# Mutations in a minibinder designed against thioredoxin-like protein YdbP

The target was thioredoxin-like protein YdbP from Sporolactobacillus, possibly a single domain of it.

Target sequence: MKAIETAEEFKEVTGQPKTVIIKFETTWCPDCKRLNTYVDDIVKDFSFEWFSADRDKFPDLSEKYQVLGIPSLLAFRNGEKTAHLRADDKSPDEIREYLKTIEA

Starting binder sequence: SVEEEASFLDNPDPGPHAAFLLAMRDLTRKYARQFRSGKISVKKLIRPYAVLLADSRHYLRKQGRSLSRHNRRLVIRLIRFLERLIRELRAMQ

Computed backbone of the complex, before any changes:
Amino acid sequence: MKAIETAEEFKEVTGQPKTVIIKFETTWCPDCKRLNTYVDDIVKDFSFEWFSADRDKFPDLSEKYQVLGIPSLLAFRNGEKTAHLRADDKSPDEIREYLKTIEA
Amino acid sequence: SVEEEASFLDNPDPGPHAAFLLAMRDLTRKYARQFRSGKISVKKLIRPYAVLLADSRHYLRKQGRSLSRHNRRLVIRLIRFLERLIRELRAMQ
């Protein structure tokens, strides 16, 4: 999963006319480490493009999109947030259901 | 200075929780440097510290049983330190 390194890159990938999933996380977060043990299996089951973003590197983005909990899975299309899941307390099945709703 | 005050986080007990404590030290210092250099205003500085405070409270709640006595004491001190920093910044507005 490619990590977003700049705010310009964030705008580019989230501005696309297709749905992009942004996984907001941090390097120190135990819930993020737990998600990362299985997230690749989930990613390959869906046709979305996926990126990660360090919440602490982008405090203005985390404020703008109201990323309070980590990890969080946000969907973007045409520069707008279209869906938001706080994933710190979600099971793999709950995350799959969220993504099925976005896909539909 | 805030940068010097954060030095209480220099020596966490080793293990998985050290990464959290050292990250909190480094982020606190980073934001203090940005403020001192004029890169960030008082208004814009409160939010990042409030996020670190929320993270630290959450970390204590979820990881408290696995923290060593020393590391738990550092997290509690970190929480109090961030609370004071935020109060001081709000008073400056």

All structures and binding changes described here came from computational assessment of predicted interfaces, and none was measured.

## Helices 2 and 3 and the surface around target Trp28

The p.Tyr49Phe mutant looked like an improvement in predicted binding over the starting design. The mutation removed a hydroxyl group from binder helix 3 while keeping the aromatic ring. Neither side chain made steady contact with the target, so the contacts did not explain the gain, although an effect on the binder's own packing was possible. This candidate became the template, the best design so far, on which the next candidate was built and against which it was judged.

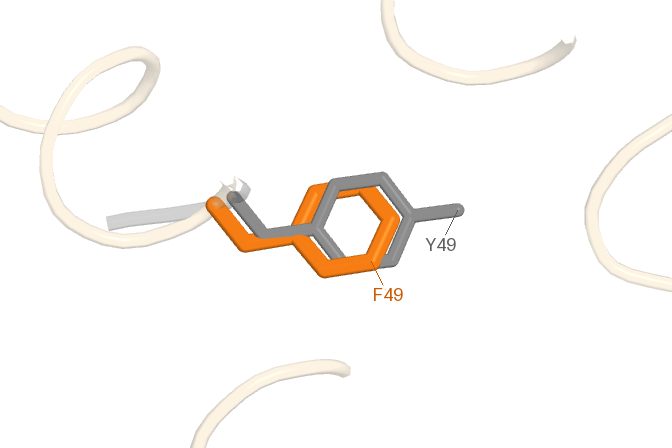
Binder mutation p.Tyr49Phe, with no target residue near enough to be drawn; close-ups show the old side chain in gray, the new one in orange and target residues in blue. Throughout, dashed lines are the polar contacts of just the one model drawn; only those that persist from model to model count as bonds in the text.

The pair p.Ala19Glu + p.Met24Lys was predicted to favor complex formation. In binder helix 2, Ala19 had only grazed target Trp28, whereas the longer Glu19 lay against it and formed a salt bridge with target Lys33. Binder Lys24 preserved the packing of Met24 on Trp28, as its long aliphatic stem would allow, but brought a positive charge close to target Arg55. Elsewhere, binder Gln63 picked up contact with target Pro30, and binder Tyr31 lost its hydrogen bond to the backbone of target Asp56. Fuller coverage of the tryptophan may have helped, but the two contributions could not be separated. Both mutations entered the template.

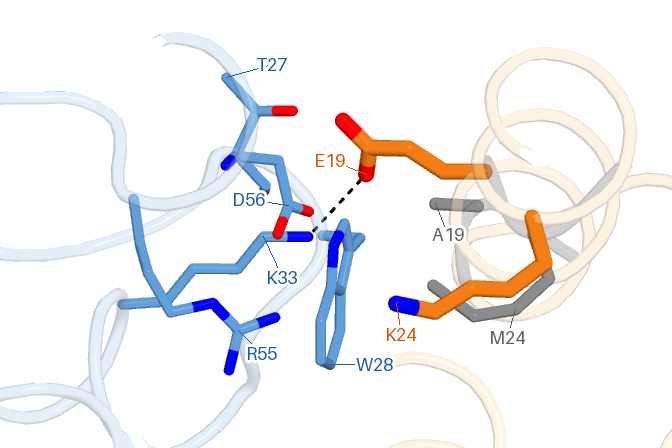
Binder mutations p.Ala19Glu + p.Met24Lys, with target Thr27, Trp28, Lys33, Arg55 and Asp56.

In the model, p.Leu27Lys seemed to hurt binding severely. Binder Leu27, in helix 2, had packed against target Asp56, and with lysine in its place the complex could not be modelled with confidence. A positive charge beside an aspartate might have appeared attractive, but the result suggested that the compact, nonpolar shape of leucine mattered more. The template was unchanged.

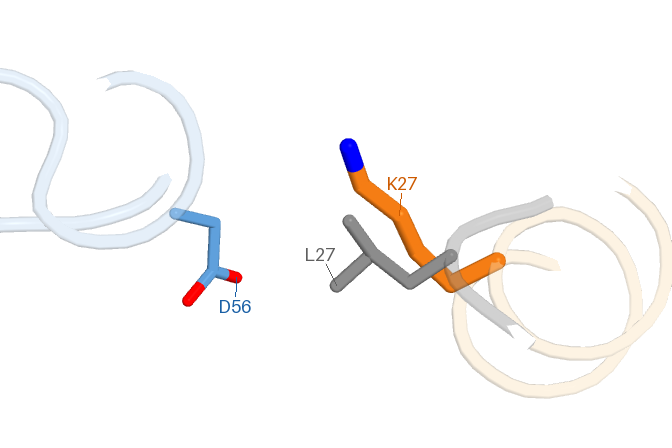
Binder mutation p.Leu27Lys, with target Asp56.

The p.Phe20Met mutant looked like a large step backward in predicted binding and was discarded. Binder Phe20, in helix 2, had rested on target Trp28, while the methionine variant gave no reliable binding arrangement. Methionine is also hydrophobic, but its flexible chain probably could not reproduce the fit of a flat, rigid phenyl ring against the tryptophan.

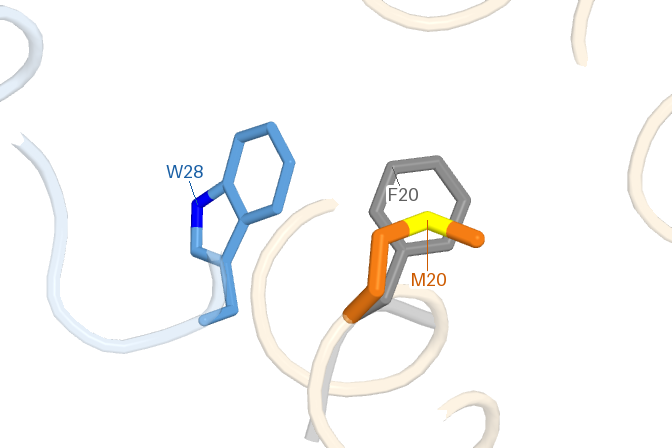
Binder mutation p.Phe20Met, with target Trp28.

## The region around target Asp56 and Glu63

The combination p.Leu27Phe + p.Arg47Gln was computed to disfavor complex formation strongly. Binder Phe27 still packed on target Asp56, as the leucine had. In helix 3, binder Arg47 had hydrogen-bonded to target Ser62, including its backbone, and lain against target Glu63. The shorter, neutral Gln47 kept only the packing on Glu63. Binder Val51 also lost contact with target Leu68. The missing hydrogen bonds were a plausible cost, although this candidate alone could not apportion the loss. Neither mutation was kept.

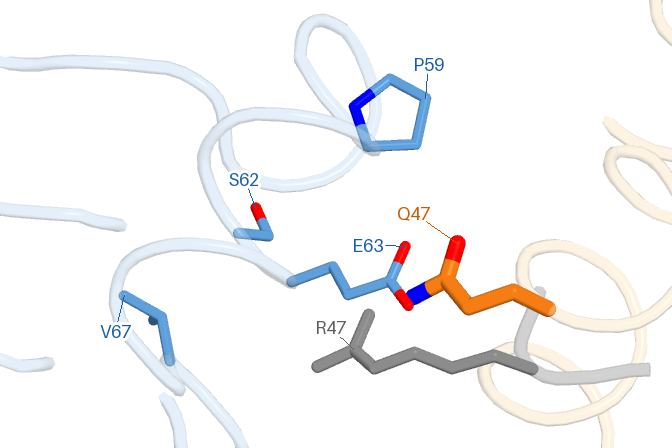
Binder mutation p.Arg47Gln, with target Pro59, Ser62, Glu63 and Val67.

On its own, p.Leu27Phe seemed to hurt predicted binding and was also set aside. Contact with target Asp56 persisted, so the contacts offered no direct explanation. Together with the lysine result, this suggested that binder position 27 suited the size and shape of leucine in particular. The loss was smaller than that of the preceding pair, implying that p.Arg47Gln had added a penalty, at least alongside Phe27.

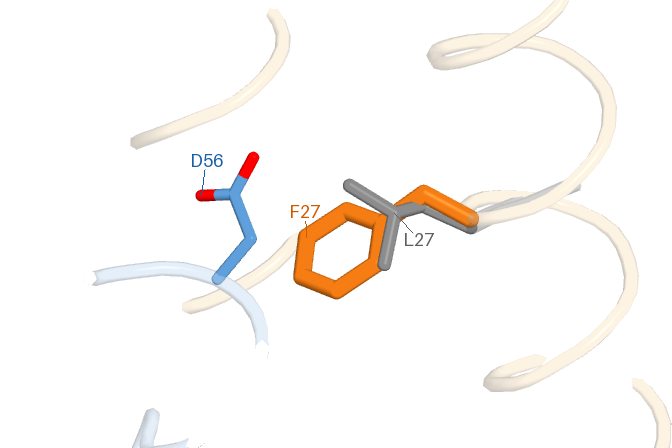
Binder mutation p.Leu27Phe, with target Asp56.

The p.Ala23Phe + p.Tyr31Phe mutant looked like a major setback for modelled binding. In helix 2 of the template, binder Ala23 sat against target Trp28, and binder Tyr31 only brushed target Asp56 and Pro59. The mutant could not be placed confidently on the target. Because an alanine was already long enough to reach the tryptophan, crowding by the much larger Phe23 was a reasonable inference, but an effect of losing the Tyr31 hydroxyl was not excluded. The template stood.

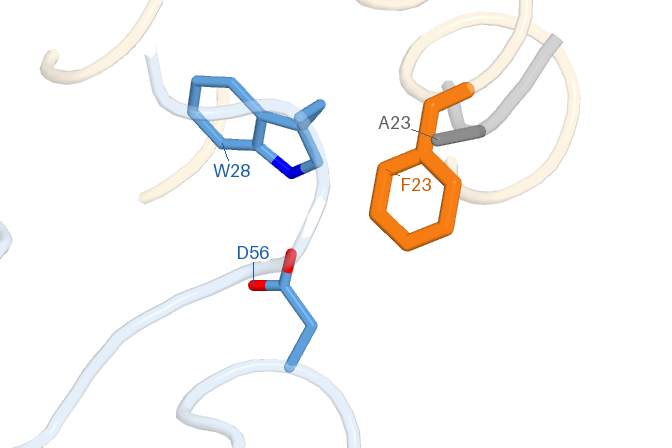
Binder mutation p.Ala23Phe, with target Trp28 and Asp56.

## Helix 2 near target Trp28

The pair p.Glu19Tyr + p.Phe20Leu was predicted to weigh heavily against complex formation and was not retained. Both original binder residues had packed on target Trp28, and Glu19 had also paired with target Lys33. No dependable model of the mutant complex emerged. Loss of the ring at position 20 would agree with the methionine result, although the bulky tyrosine at position 19 could also have contributed.

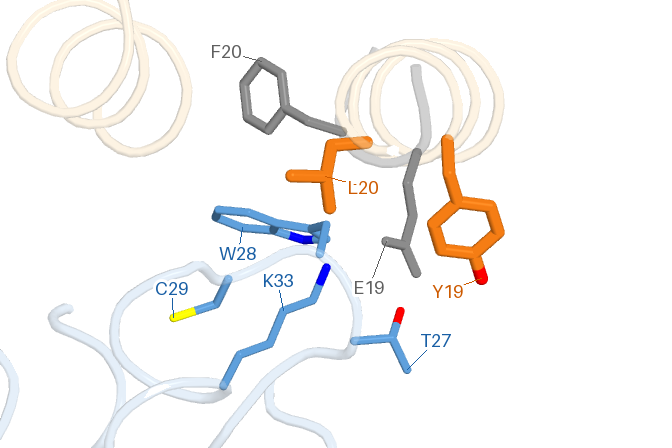
Binder mutations p.Glu19Tyr + p.Phe20Leu, with the variant laid onto the earlier design's pose beside target Thr27, Trp28, Cys29 and Lys33.

By the same computation, p.Leu21Phe seemed to help binding. Binder position 21 lay in helix 2, next in sequence to Phe20, but neither leucine nor phenylalanine there touched the target consistently. The contacts therefore left the gain unexplained. The larger ring might have supported the helix from within the binder. Phe21 joined Phe49, Glu19 and Lys24 in the template.

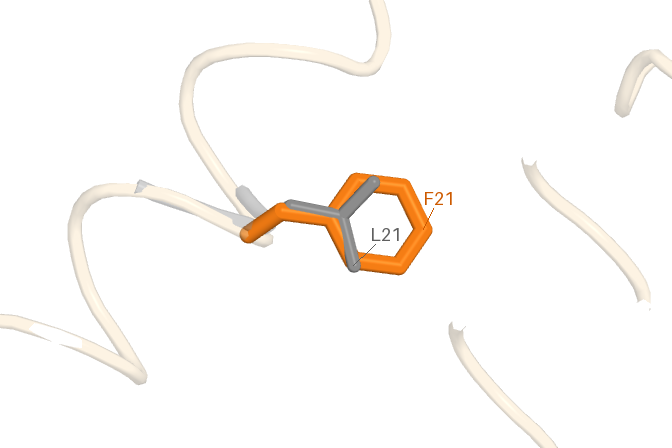
Binder mutation p.Leu21Phe, with no target residue near enough to be drawn.

## Helix 3 and target Arg55, Pro59 and Pro30

The p.Val51Ser + p.Asp55Ile mutant looked like a sharp decline in predicted binding. In helix 3, binder Val51 had packed on target Leu68. Binder Asp55 had lain against target Trp28 and formed a salt bridge with target Arg55, despite the nearby negative charge of target Asp56. The mutant yielded no trustworthy docked structure. It placed a polar group at a hydrophobic contact and a hydrophobic group at a charge pair, and either mismatch might have been responsible. Both mutations were dropped.

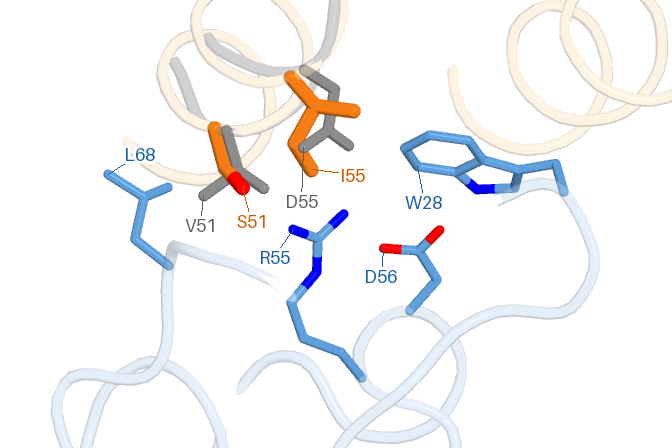
Binder mutations p.Val51Ser + p.Asp55Ile, with the variant laid onto the earlier design's pose beside target Trp28, Arg55, Asp56 and Leu68.

The combination p.Thr28Ile + p.Pro48Leu was expected from the model to favor complex formation. Binder position 28, in helix 2, had no steady target contact before or after. In helix 3, binder Pro48 had likewise made none, but Leu48 packed on target Pro59. Binder Lys44 gained salt bridges with target Asp60 and Glu63, and binder Arg47 paired with Glu63, while binder Val51 lost contact with target Leu68. Proline lacks the backbone NH used in helical hydrogen bonding, so its replacement may have settled this stretch of helix and presented the basic residues better to the acidic patch. Neither mutation was tested alone, and both were carried into the template.

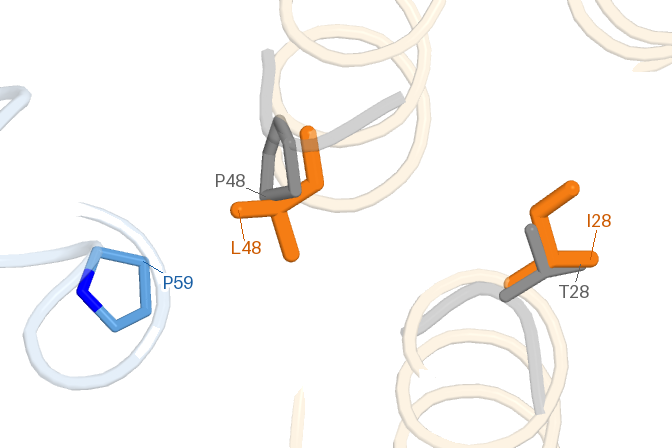
Binder mutations p.Thr28Ile + p.Pro48Leu, with target Pro59.

The mutation p.Tyr59Glu seemed to hurt computed binding. Binder Tyr59, in helix 3, had packed on target Trp28 and Pro30, whereas Glu59 made only glancing contact with Pro30. Binder Lys62 gained a salt bridge and a backbone hydrogen bond with target Asp88, but these apparently did not compensate. A carboxylate was probably a poor substitute for an aromatic ring on this largely nonpolar surface. The template kept Tyr59.

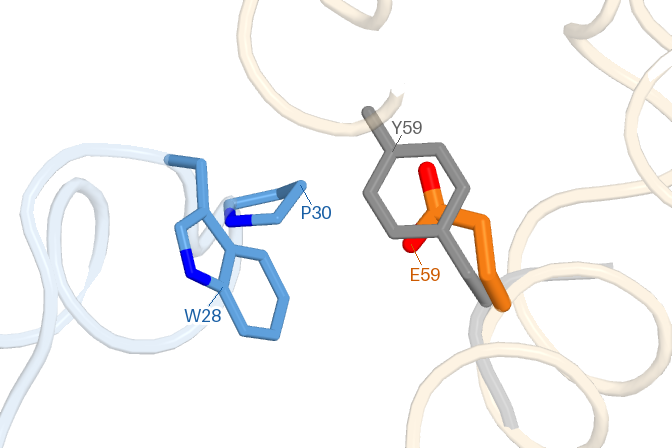
Binder mutation p.Tyr59Glu, with target Trp28 and Pro30.

The p.Asp55Tyr + p.Tyr59Ile mutant looked like a substantial step backward in the predictions and was not pursued. With no confident placement of the binder, no new contacts could be assigned. The mutations removed both the carboxylate that had paired with target Arg55 and the ring that had spanned target Trp28 and Pro30. Both candidates lacking binder Asp55 thus fared very poorly, but each carried another mutation, so the importance of the aspartate remained an inference.

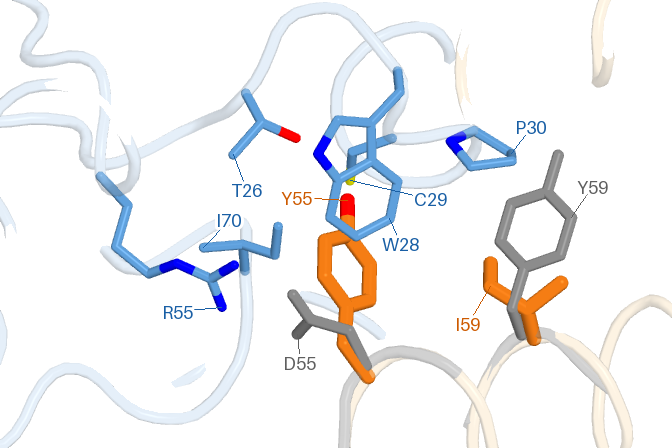
Binder mutations p.Asp55Tyr + p.Tyr59Ile, with the variant laid onto the earlier design's pose beside target Thr26, Trp28, Cys29, Pro30, Arg55 and Ile70.

The mutation p.Tyr59Ala was predicted to disfavor complex formation, and the template again stood. Binder Ala59 kept no steady contact with the target, giving up the packing on Trp28 and Pro30. Since a small neutral residue and a charged one each lowered predicted binding, the likeliest common cause was loss of the broad tyrosine surface.

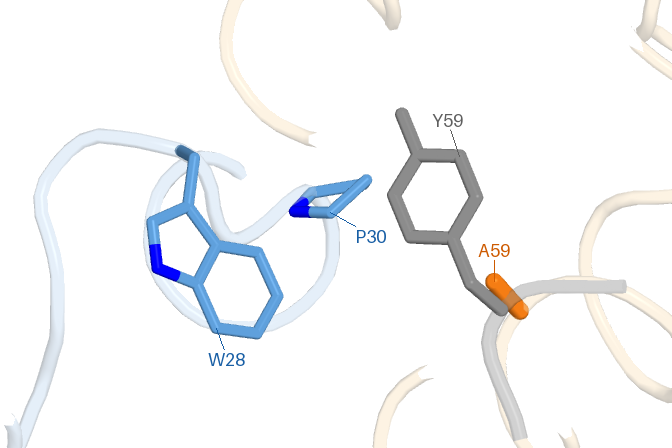
Binder mutation p.Tyr59Ala, with target Trp28 and Pro30.

## Around target Asp31 and Lys33

The pair p.Glu19Ile + p.Lys62Tyr seemed to make little difference to predicted binding. Binder Ile19 gave up the salt bridge with target Lys33 but stayed on target Trp28 and also reached target Thr27. In helix 3, binder Lys62 had paired with target Asp31 while lying near the like charge of target Arg34, and Tyr62 made no steady contact. The salt bridges may have been worth little, or their loss may have been offset by added packing and relief of repulsion. The mutations were not adopted.

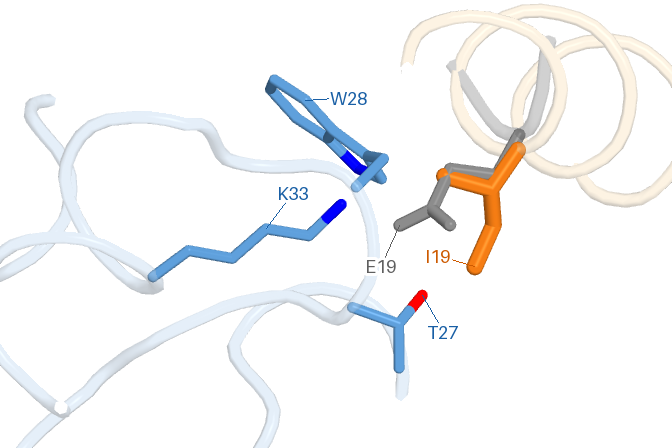
Binder mutation p.Glu19Ile, with target Thr27, Trp28 and Lys33.

The p.Phe20Trp + p.Lys62Arg mutant looked like a large deterioration in modelled binding. Binder Trp20 still packed on target Trp28. Binder Arg62 remained paired with target Asp31 and close to Arg34, and it added a hydrogen bond to the backbone of target Asp88 and packing on Asp89. Binder His58 also packed on and hydrogen-bonded to Asp88, and binder Asp55 no longer lay close to target Asp56. However, binder Tyr59 lost its contact with Trp28. The larger indole at position 20 may have disturbed the fit around the target tryptophan, though neither mutation was isolated. The template was retained.

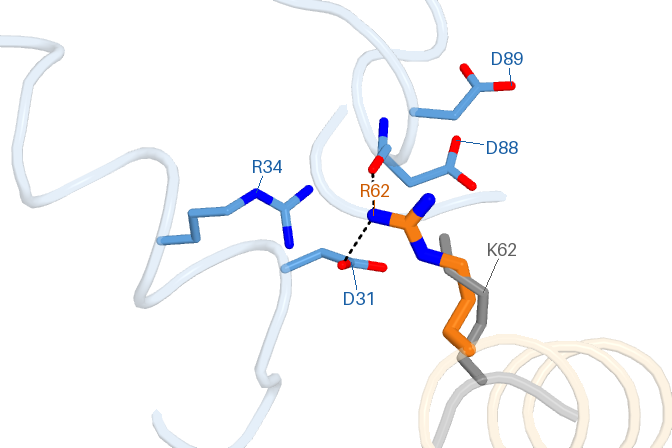
Binder mutation p.Lys62Arg, with target Asp31, Arg34, Asp88 and Asp89.

The mutation p.Glu19Lys was predicted to leave complex formation essentially unaffected and was not carried forward. Binder Lys19 lost the salt bridge with target Lys33 but still packed on target Trp28. Tolerance of a full charge reversal suggested that this salt bridge contributed little. The feature shared by glutamate, isoleucine and lysine here was aliphatic contact with the tryptophan.

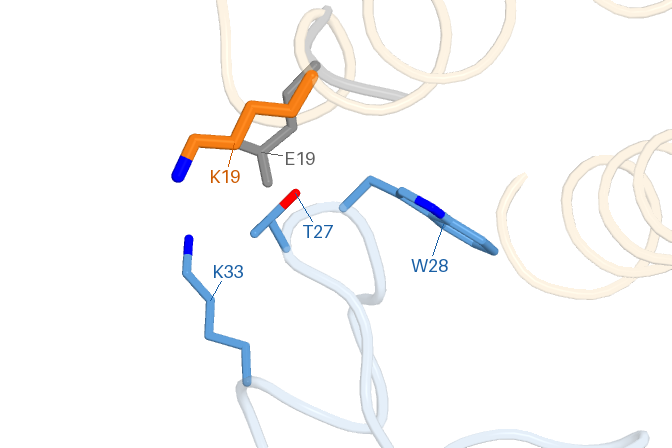
Binder mutation p.Glu19Lys, with target Thr27, Trp28 and Lys33.

## The interface as a whole

The best design carried p.Ala19Glu + p.Leu21Phe + p.Met24Lys + p.Thr28Ile + p.Pro48Leu + p.Tyr49Phe. Its predicted binding was far better than that of the starting design, and its interface was modelled with confidence.

Final binder sequence: SVEEEASFLDNPDPGPHAEFFLAKRDLIRKYARQFRSGKISVKKLIRLFAVLLADSRHYLRKQGRSLSRHNRRLVIRLIRFLERLIRELRAMQ

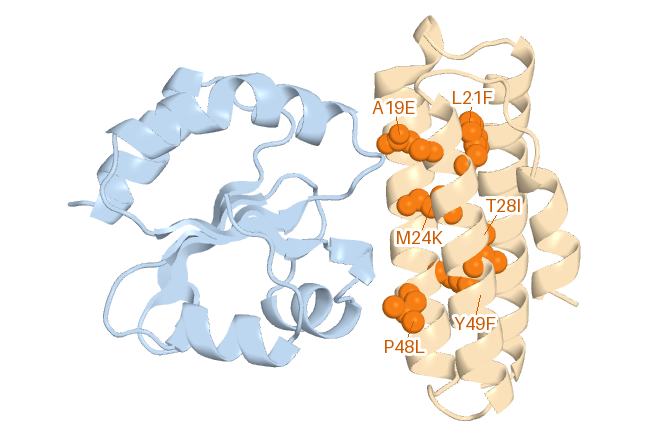
The whole final complex, with the target in pale blue, the binder in pale orange and side chains that differ from the start as orange spheres.

The predictions favored a binder that fitted closely around target Trp28. They preferred phenylalanine at binder position 20 and tyrosine at 59, the latter sharing target Pro30 with binder Gln63. The small Ala23 and the stems of Glu19 and Lys24 completed this surface, and position 19 tolerated either charge. Binder Leu27 was preferred against target Asp56, and binder Asp55 appeared worth keeping opposite target Arg55, although that evidence came only from paired mutations.

Farther along the interface, the favored arrangement placed binder Leu48 on target Pro59 and the basic Lys44 and Arg47 against the acidic patch of target Asp60 and Glu63. Phenylalanine at binder positions 21 and 49 improved the predictions without steady target contact. The models argued against methionine at binder position 20, lysine or phenylalanine at 27, and glutamate or alanine at 59. Less directly, they discouraged leucine or tryptophan at 20, bulk at 23 and loss of charge at 47 or 55. New polar contacts with target Asp88 did not rescue candidates that had lost the Tyr59 packing on target Trp28.